# Mutations in a minibinder against a VapC family toxin

The target was a type II toxin-antitoxin system VapC family toxin from Cyanophyceae.

Target sequence: MTLDYVLDSNIFILLFNDQLDEPIPEGRLGFSVITEIELLSFAGLSDEDGQLIRQQLQVLERLPLDEAVSERAIRLRRRFRLKTPDAIVVASALVADAVLLTNDQQLLGVEGLRARALKMREAR

Starting binder sequence: MSEEEEKKKEKRRILLLKFPYELMKAELYGFEKENEEKEGNGEERKKLLKQARKTLKEIKKILKKYIKNGSGDVEKLEELFEEFVELLKEQ

Backbone model:
């Protein structure tokens, strides 16, 4: 299996709010279990909107929190002082050998991680 | 609920219907590229990807009508989303 990109929560949120000024890159796309939890746990999310998000995630590759991801996340937390959710997201991208799509400046700065921000529209 | 809040809710709903299409389009390109890189690609896989692209075109048509008219066949749209997913999982 070849995965090109892993999307984190902030990319999905920007997309949901029509705040991206460039398309999602073409390629095989994945997300971590952390991203799934974060997207579906927003306060005030209707059951209907949650179902639409679930349908969307079904077309993407869901990356499990397995031993390889856990071991990498432990090292990332120790070295970069990442919060556990961020460490799992970064670890998932590293284990998959994929580019992490994120506009989170802390994650963009993680050494050894291929990360890419997407262009944002101006706030209205 | 104020009028401004109702407009935000409707805009978010339209984006959540449009949003699966954008990701499906990007992902299908990834599967097509992967299929081209394999030697001796099976005709069955190629047929499934062609069918997935036809499904994506139908999704686009219904979604475009929904965005223009503010209403549409959401149940059919959801059925096509499921069909698309099943076609890609058949690899």
């Amino acid at each position: 299996m070849t995965l090109d990109y892993v999307l984190d929560s902030n990319i999905f949120i920007l997309l949901f709010n029509d705040q991206l000024d460039e398309p999602i890159p073409e390629g095989r796309l994945g997300f971590s279990v952390i991203t799934e939890i974060e997207l579906l746990s927003f306060a005030g999310l209707s059951d209907e909107d949650g179902q639409l998000i679930r349908q969307q995630l079904q077309v993407l590759e869901r990356l499990p929190l397995d031993e390889a991801v856990s071991e990498r996340a432990i090292r990332l937390r120790r070295r970069f002082r990442l919060k556990t959710p961020d460490a799992i997201v970064v670890a998932s991208a590293l284990v998959a050998d994929a580019v992490l799509l994120t506009n989170d400046q802390q994650l963009l700065g993680v050494e050894g991680l291929r990360a890419r921000a997407l262009k944002m529209r101006e706030a209205r | 609920m104020s009028e401004e809040e109702e407009k935000k809710k409707e805009k978010r709903r339209i984006l959540l219907l449009k949003f699966p299409y954008e990701l499906m389009k990007a992902e299908l390109y990834g599967f097509e590229k992967e299929n081209e890189e394999k030697e001796g690609n099976g005709e069955e896989r190629k047929k499934l990807l062609k069918q997935a692209r036809k499904t994506l075109k139908e999704i686009k048509k219904i979604l475009k009508k929904y965005i223009k008219n503010g209403s549409g066949d959401v149940e059919k749209l959801e059925e096509l989303f499921e069909e698309f997913v099943e076609l890609l999982k058949e690899q």

All structures and binding outcomes described here were predicted by computation, and none was measured in an experiment.

## Trial 1: F19->S + V85->T

In the starting binder, F19 on helix 1 lay against target F12, L15, F16 and Q56, while V85 on helix 3 touched target Q58 and V59. With both mutations, the binder was predicted to bind far more tightly, and it became the working design.

S19 still touched target L15 and F16 and now hydrogen-bonded to Q56, while T85 retained only target Q58. Binder E78 also reached target L52, and binder K89 bonded to the backbone of target L60. Exchanging a bulky ring for a hydroxyl may have let the helices settle better, although neither mutation was tested alone.

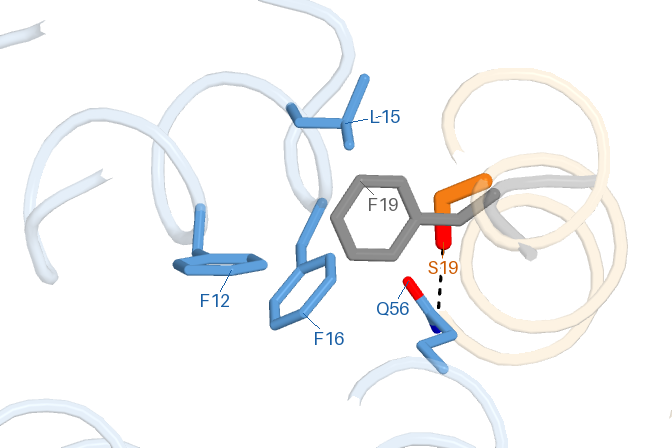
F19->S beside target F12, L15, F16 and Q56, with the old side chain gray, the new one orange and target residues blue. The close-ups each come from a single predicted structure, whose polar contacts are dashed; the description keeps to bonds found in a majority of the models.

## Trial 2: S19->R + F31->E

Binder S19 sat against target L15, F16 and Q56, and F31, further along helix 1, rested on target R28. Judged against the working design, the pair greatly diminished predicted binding. The variant could not be placed reliably on the target, so its contacts were unknown. A long, charged arginine may have been hard to accommodate beside the target's hydrophobic L15 and F16.

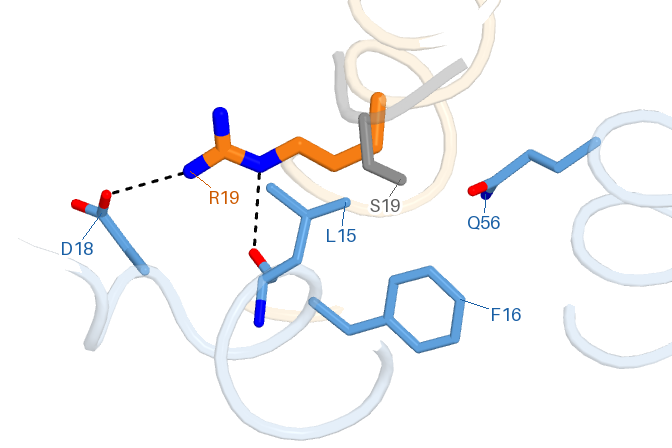
S19->R with target L15, F16, D18 and Q56.

## Trial 3: F31->L + E82->D

Binder F31 leaned on target R28, whereas E82 on helix 3 had no consistent partner. The computed verdict was that the change destabilized binding.

L31 still touched target R28, D82 hydrogen-bonded to target Q55, and binder F81 packed against that same glutamine. However, the contacts that binder E78 and K89 had gained in the first trial disappeared, suggesting an unfavorable shift of helix 3.

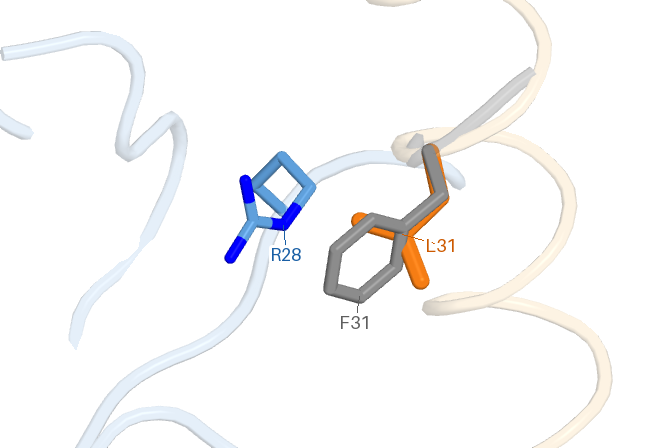
F31->L next to target R28.

## Trial 4: A26->F + G30->F + T85->V

Binder A26 touched target I24 and shared a backbone hydrogen bond with target G27. Binder G30 grazed target G27 and R28, and T85 met target Q58. Carrying these mutations, the binder was predicted to bind far more loosely, and no dependable arrangement of the complex emerged. Valine had been accommodated at position 85 in the starting design, so the likelier cause was two large rings crowding the place where helix 1 approached the target loop.

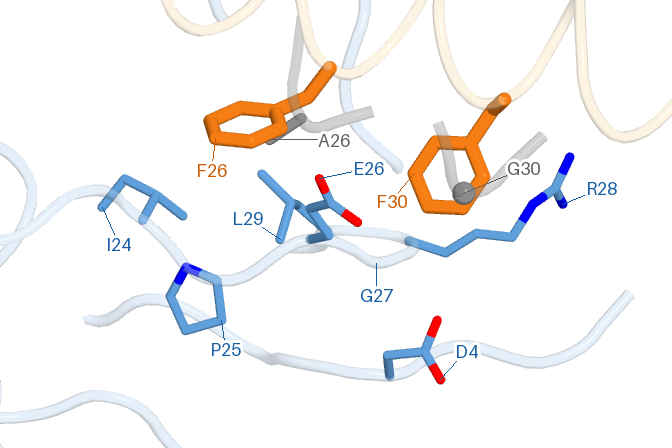
A26->F + G30->F beside target D4 and the stretch from I24 to L29.

## Trial 5: L16->W + E34->Q + E78->D

Binder L16 nestled among target F16, D49 and L52, with a backbone hydrogen bond to Q56. E34 formed a salt bridge with target R28, and E78 lay along target L52 and Q55. Relative to the working design, the mutations conferred weaker modelled binding.

W16 kept only target L52, Q34 traded the salt bridge for a hydrogen bond to target T2, and the shorter D78 lost steady contact. Binder L17 and K89 also lost contacts. Tryptophan perhaps fitted the leucine's site poorly, but any of these losses could have mattered.

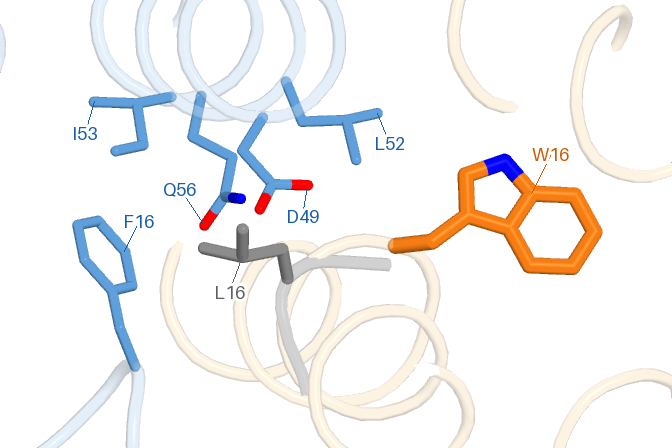
L16->W among target F16, D49, L52, I53 and Q56.

## Trial 6: K9->R + F31->L + F81->M

Binder K9 had no stable contact, F31 rested on target R28, and F81 brushed target Q55. This change was predicted to be destabilizing for binding.

R9 only approached target E48, while L31 and M81 kept their predecessors' partners. Binder E78 and K89 again released target L52 and L60. Trial 3 shared both these losses and F31->L, hinting that the flat ring held the binder in place better than a branched side chain did.

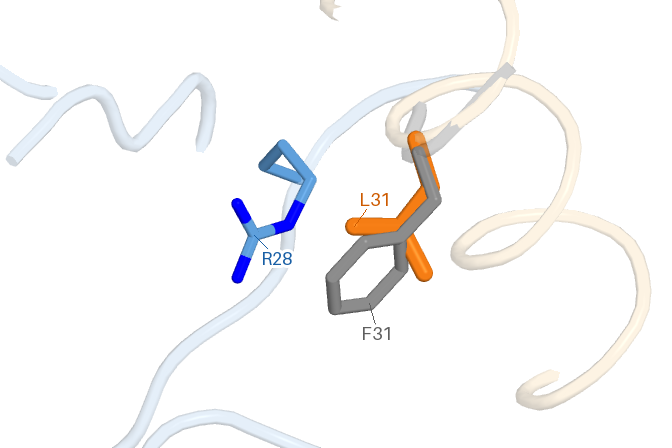
F31->L with target R28.

## Trial 7: R12->N + S19->V + E27->Y

Binder R12 paired with target D49, and S19 bonded to target Q56. E27 touched target R28, L29 and L60, forming a salt bridge with the arginine and a hydrogen bond to the L29 backbone. The mutated binder was expected to hold the target much more loosely. Its position was too uncertain to assign contacts, but removing two salt bridges from well-separated parts of helix 1 was a plausible cause.

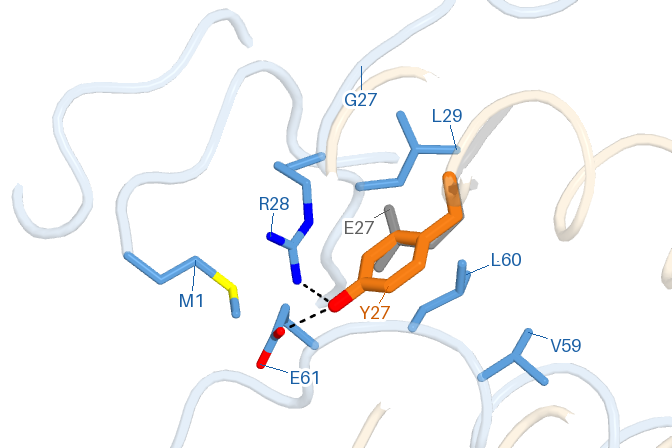
E27->Y near target R28, L29, V59, L60 and E61.

## Trial 8: F31->Y + E34->P + T85->W

Binder F31 and E34 both engaged target R28, by packing and by charge respectively, and T85 touched target Q58. Compared with the working design, the combination sharply reduced predicted binding, and it yielded no trustworthy bound structure. Proline lacks both the glutamate's charge and the amide hydrogen a helix needs, so it may have disrupted helix 1. The bulk of W85 could also have interfered.

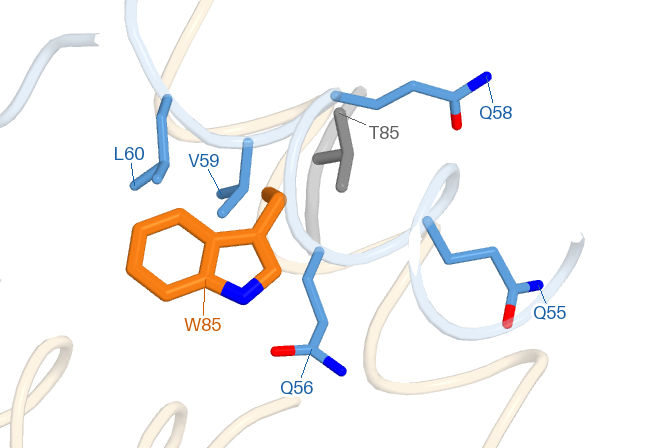
T85->W, with the variant laid onto the earlier design's pose, near target Q55, Q56, Q58, V59 and L60.

## Trial 9: K9->R + R13->H + P20->A

On binder helix 1, K9 lacked a regular partner, R13 formed a salt bridge with target E48, and P20 touched target Q56. The computed verdict was stabilizing, and all three mutations entered the working design.

A20 kept target Q56, while R9 skimmed target S46 and H13 skimmed target D49 and L52. Binder F81 replaced E78 against target L52, binder L15 lost contact with target F16, and the salt bridges from binder positions 12 and 13 vanished. These contacts did not explain the gain. Replacing a mid-helix proline with alanine may have made the helix more regular, though that mutation was not isolated.

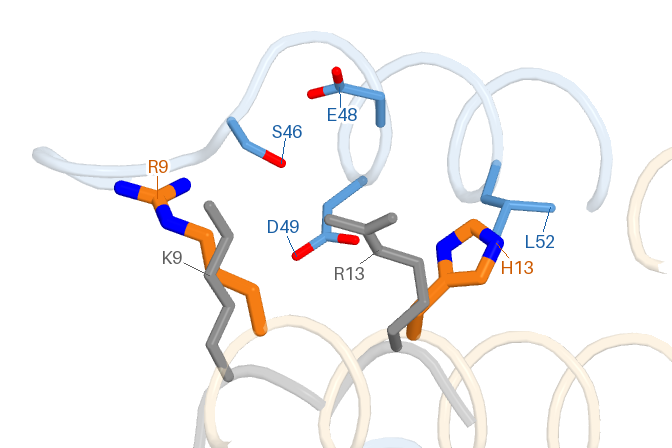
R13->H + K9->R with target S46, E48, D49 and L52.

## Trial 10: L16->R + A20->N + E34->D

Binder L16 lay among target F16, D49 and L52, A20 met target Q56, and E34 paired with target R28. This variant was predicted to bind more loosely.

The new residues kept those partners, and R16 even added a salt bridge to target D49. Binder L88 gained target V59, but binder L17 and F81 left target L52. The new ion pair may not have repaid the cost of partly burying a charge, and asparagine and aspartate generally favor helices less than the residues they replaced.

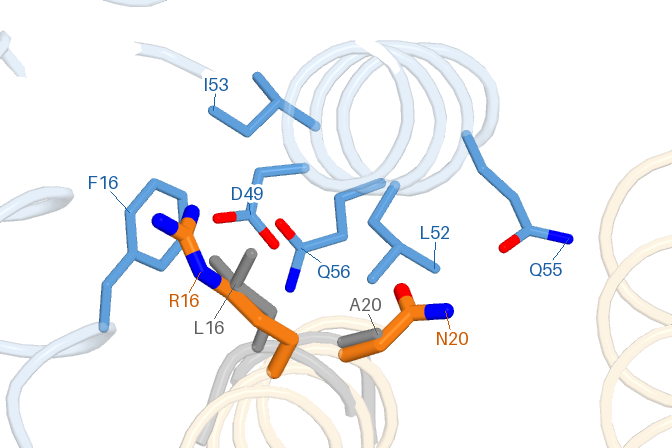
L16->R + A20->N beside target F16, D49, L52 and Q56.

## Trial 11: L16->A + E22->M + L88->A

Binder L16 packed against target F16, D49 and L52, whereas E22 and L88 made only glancing contact with target L15 and V59, respectively. Judged against the working design, the mutations conferred much poorer predicted binding.

A16 scarcely reached target L52 and Q56. M22 settled against target L15, and A88 remained marginal. The most likely cause was the hydrophobic packing lost when L16 was truncated.

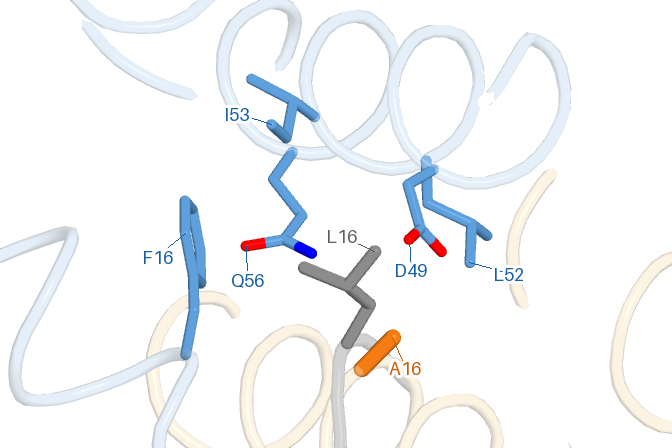
L16->A with target F16, D49, L52, I53 and Q56.

## Trial 12: E6->K + E39->G + E82->D

Binder E6 on helix 1 and E39 in a loop had no lasting target contact, and E82 grazed target Q55. The change was computed to be neutral for binding and was not kept.

K6 and G39 stayed out of contact. D82 hydrogen-bonded to target Q55, and binder K89 engaged target V59 and the L60 backbone. Such polar bonds may have added little because they competed with water.

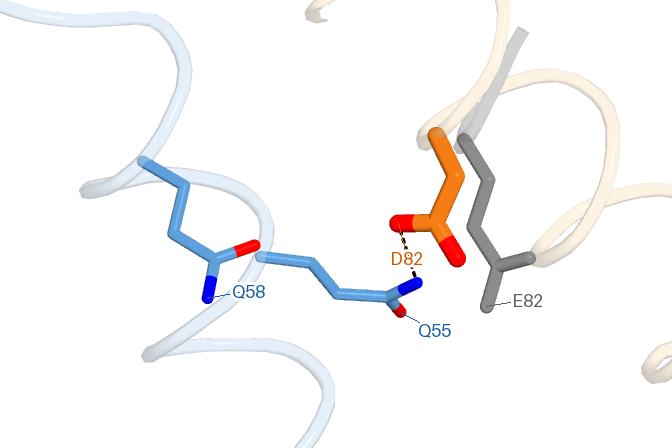
E82->D near target Q55 and Q58.

## Trial 13: H13->D + E27->V + K89->E

Binder H13 lightly touched target D49 and L52, and K89 brushed target Q58. E27 held target R28 and the L29 backbone while lying against L60. With these mutations, the binder was modelled as binding more loosely.

D13 brought a negative charge close to target D49, and V27 touched target L29 without either polar bond. E89 remained peripheral. Both charge repulsion and the loss of the glutamate's bonds probably contributed.

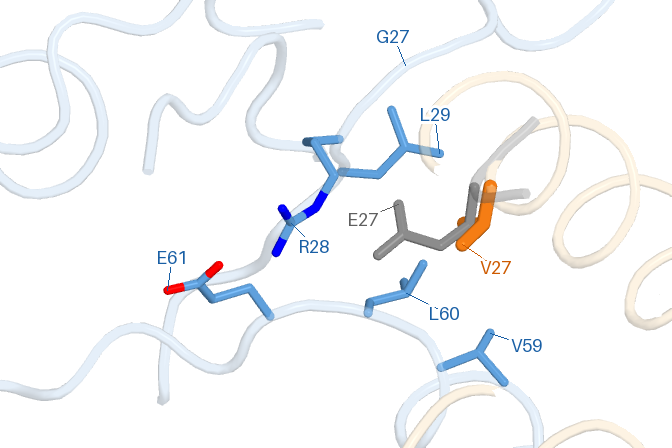
E27->V beside target G27, R28, L29 and L60.

## Trial 14: R9->W + L16->A + F31->Y

Binder R9 skimmed target S46, L16 occupied its site among target F16, D49 and L52, and F31 lay on target R28. Against the working design, this set greatly weakened predicted binding.

W9 packed against target E48 and L52, Y31 added a hydrogen bond to target R28, and binder R12 regained its salt bridge. Yet A16 kept only target L52, and binder L17, L23 and F81 each lost packing. As in trial 11, new contacts elsewhere apparently could not replace the leucine.

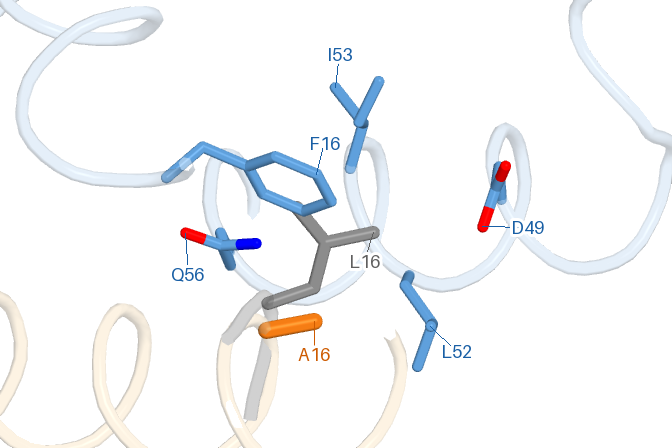
L16->A amid target F16, D49, L52, I53 and Q56.

## Trial 15: S19->T + E34->R + F81->E

Binder S19 touched target L15 and F16 and, in this working design, bonded to the L15 backbone. E34 paired with target R28, and F81 covered target L52 and Q55. The predicted verdict was strongly destabilizing.

T19 preserved the serine's contacts, but R34 switched to target D4, and E81 hardly reached target Q55. Binder H13, L15 and L16 gained contacts, while binder L23 lost target L15. The charge reversal and the lost aromatic packing seemed likelier causes than the threonine.

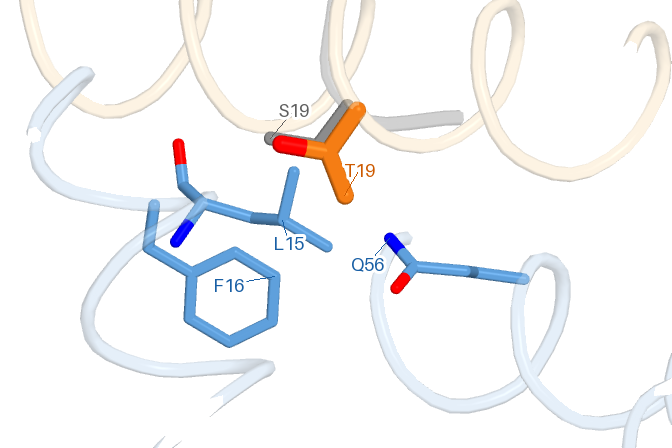
S19->T with target L15, F16 and Q56.

## Trial 16: H13->Y + S19->I + F31->R

Binder H13 lay at the edge of target D49 and L52, S19 met target L15 and F16, and F31 rested on target R28. The variant was predicted to bind about as well as the working design, which was retained.

Y13 packed against target E48 and L52, and I19 kept the serine's packing without its hydrogen bond. R31 lay against the like-charged target R28 but bonded to the backbone of target V59. Gains and losses, here and elsewhere, may have cancelled, and serine did not appear indispensable at position 19.

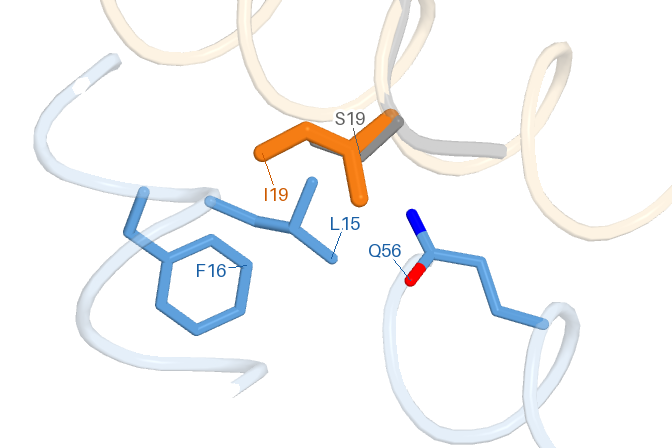
S19->I beside target L15, F16 and Q56.

## Trial 17: S19->M + E22->D

Binder S19 hydrogen-bonded to the backbone of target L15, a residue that E22 only grazed. Judged against the working design, the pair diminished computed binding.

M19 touched target L15 and F16 without that bond, and D22 stayed marginal. Binder R12 and L16 gained packing, but F81 left target L52 and binder E78 approached the like-charged target E48. The longer methionine may have displaced the binder somewhat, or aspartate may have weakened the helix.

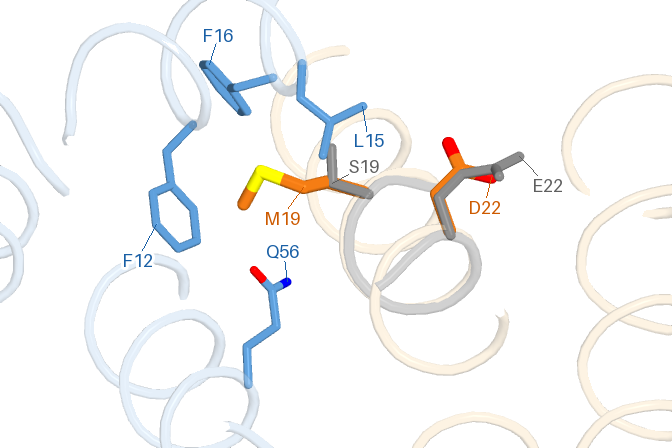
S19->M + E22->D near target F12, L15, F16 and Q56.

## Trial 18: M24->H + Y29->G + E78->K

Binder M24 and E78 made only faint contact with target V59 and Q55, respectively, while Y29 lay on target E26. The change was predicted to stabilize binding and was carried into the working design.

H24 packed against target V59, and K78 stretched along target L52 and Q55, with a backbone hydrogen bond to the latter. G29 largely withdrew, and binder L17 and F81 left target L52. Binder R12, A20 and E34 gained bonds to target D49, Q56 and T2, respectively. Lysine may have suited a target helix bearing E48 and D49 better than glutamate did, although its contribution could not be separated.

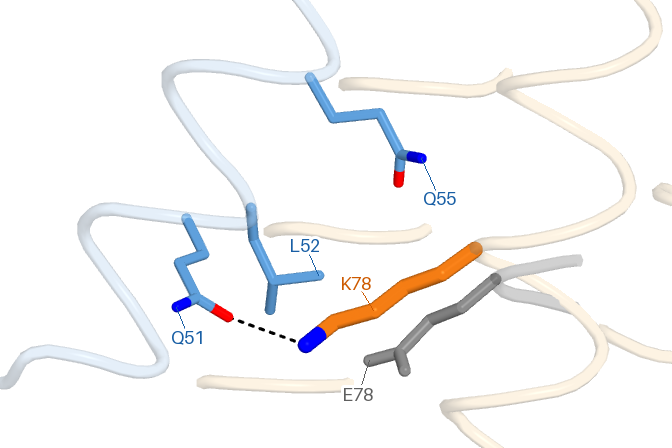
E78->K with target Q51, L52 and Q55.

## Trial 19: E6->K + G42->D

Neither binder E6 nor G42, on helix 2, had a persistent target contact. The mutated binder was expected to bind much like the working design and was not adopted. Both new residues remained out of contact, which probably explained the result, and only the bond from binder E34 to target T2 was lost.

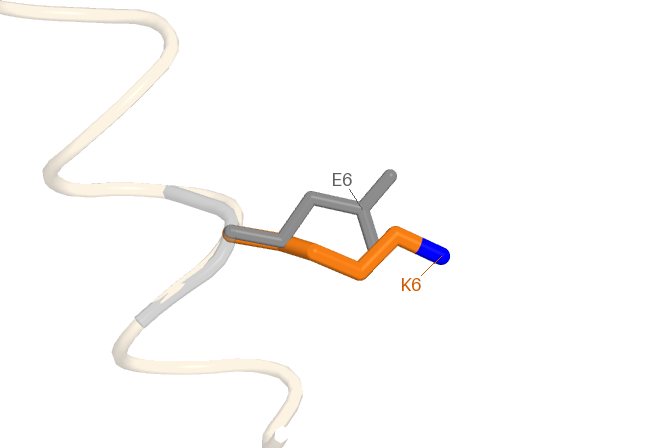
E6->K, with no target residue close enough to be drawn.

## The final design and what the target favored

The best design overall came from trial 18 and carried K9->R + R13->H + F19->S + P20->A + M24->H + Y29->G + E78->K + V85->T. It was predicted to bind far better than the starting binder, with a confidently modelled interface.

Final binder sequence: MSEEEEKKREKRHILLLKSAYELHKAELGGFEKENEEKEGNGEERKKLLKQARKTLKEIKKILKKYIKNGSGDVEKLKELFEEFTELLKEQ

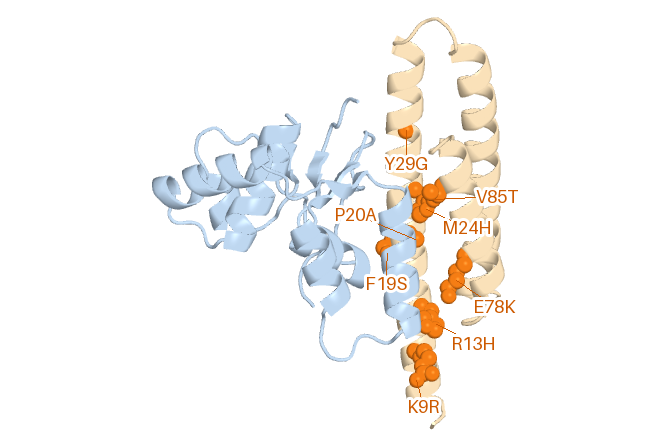
The final complex, with the target pale blue, the binder pale orange and side chains that differ from the start as orange spheres.

The predictions favored an interface carried mainly by binder helix 1. Leucine was preferred at position 16, against target F16, D49 and L52, and the unmutated binder L23 covered target F12, L15, I24 and Q56. Between them, the best design used a hydrogen-bonding serine at 19 and alanine rather than proline at 20, although isoleucine at 19 was tolerated in one combination. Small residues at 26 and 30 appeared to leave room for the backbone bond to target G27.

Around target R28, the predictions favored glutamates at binder positions 27 and 34 and phenylalanine at 31. Binder R12 and K18 supplied opposite charges for target D49 and D18, and binder H13 bonded to target E48. On helix 3, K78 and F81 lay against target Q55, while F84 and T85 joined binder H24 and K89 around target V59.

The predictions disfavored variants that replaced binder L16 with alanine, tryptophan or arginine, altered E27 or E34, put bulky rings at 26 and 30, introduced proline into helix 1, or set an acid beside target D49. Because every trial combined mutations, these preferences for individual positions remained inferences.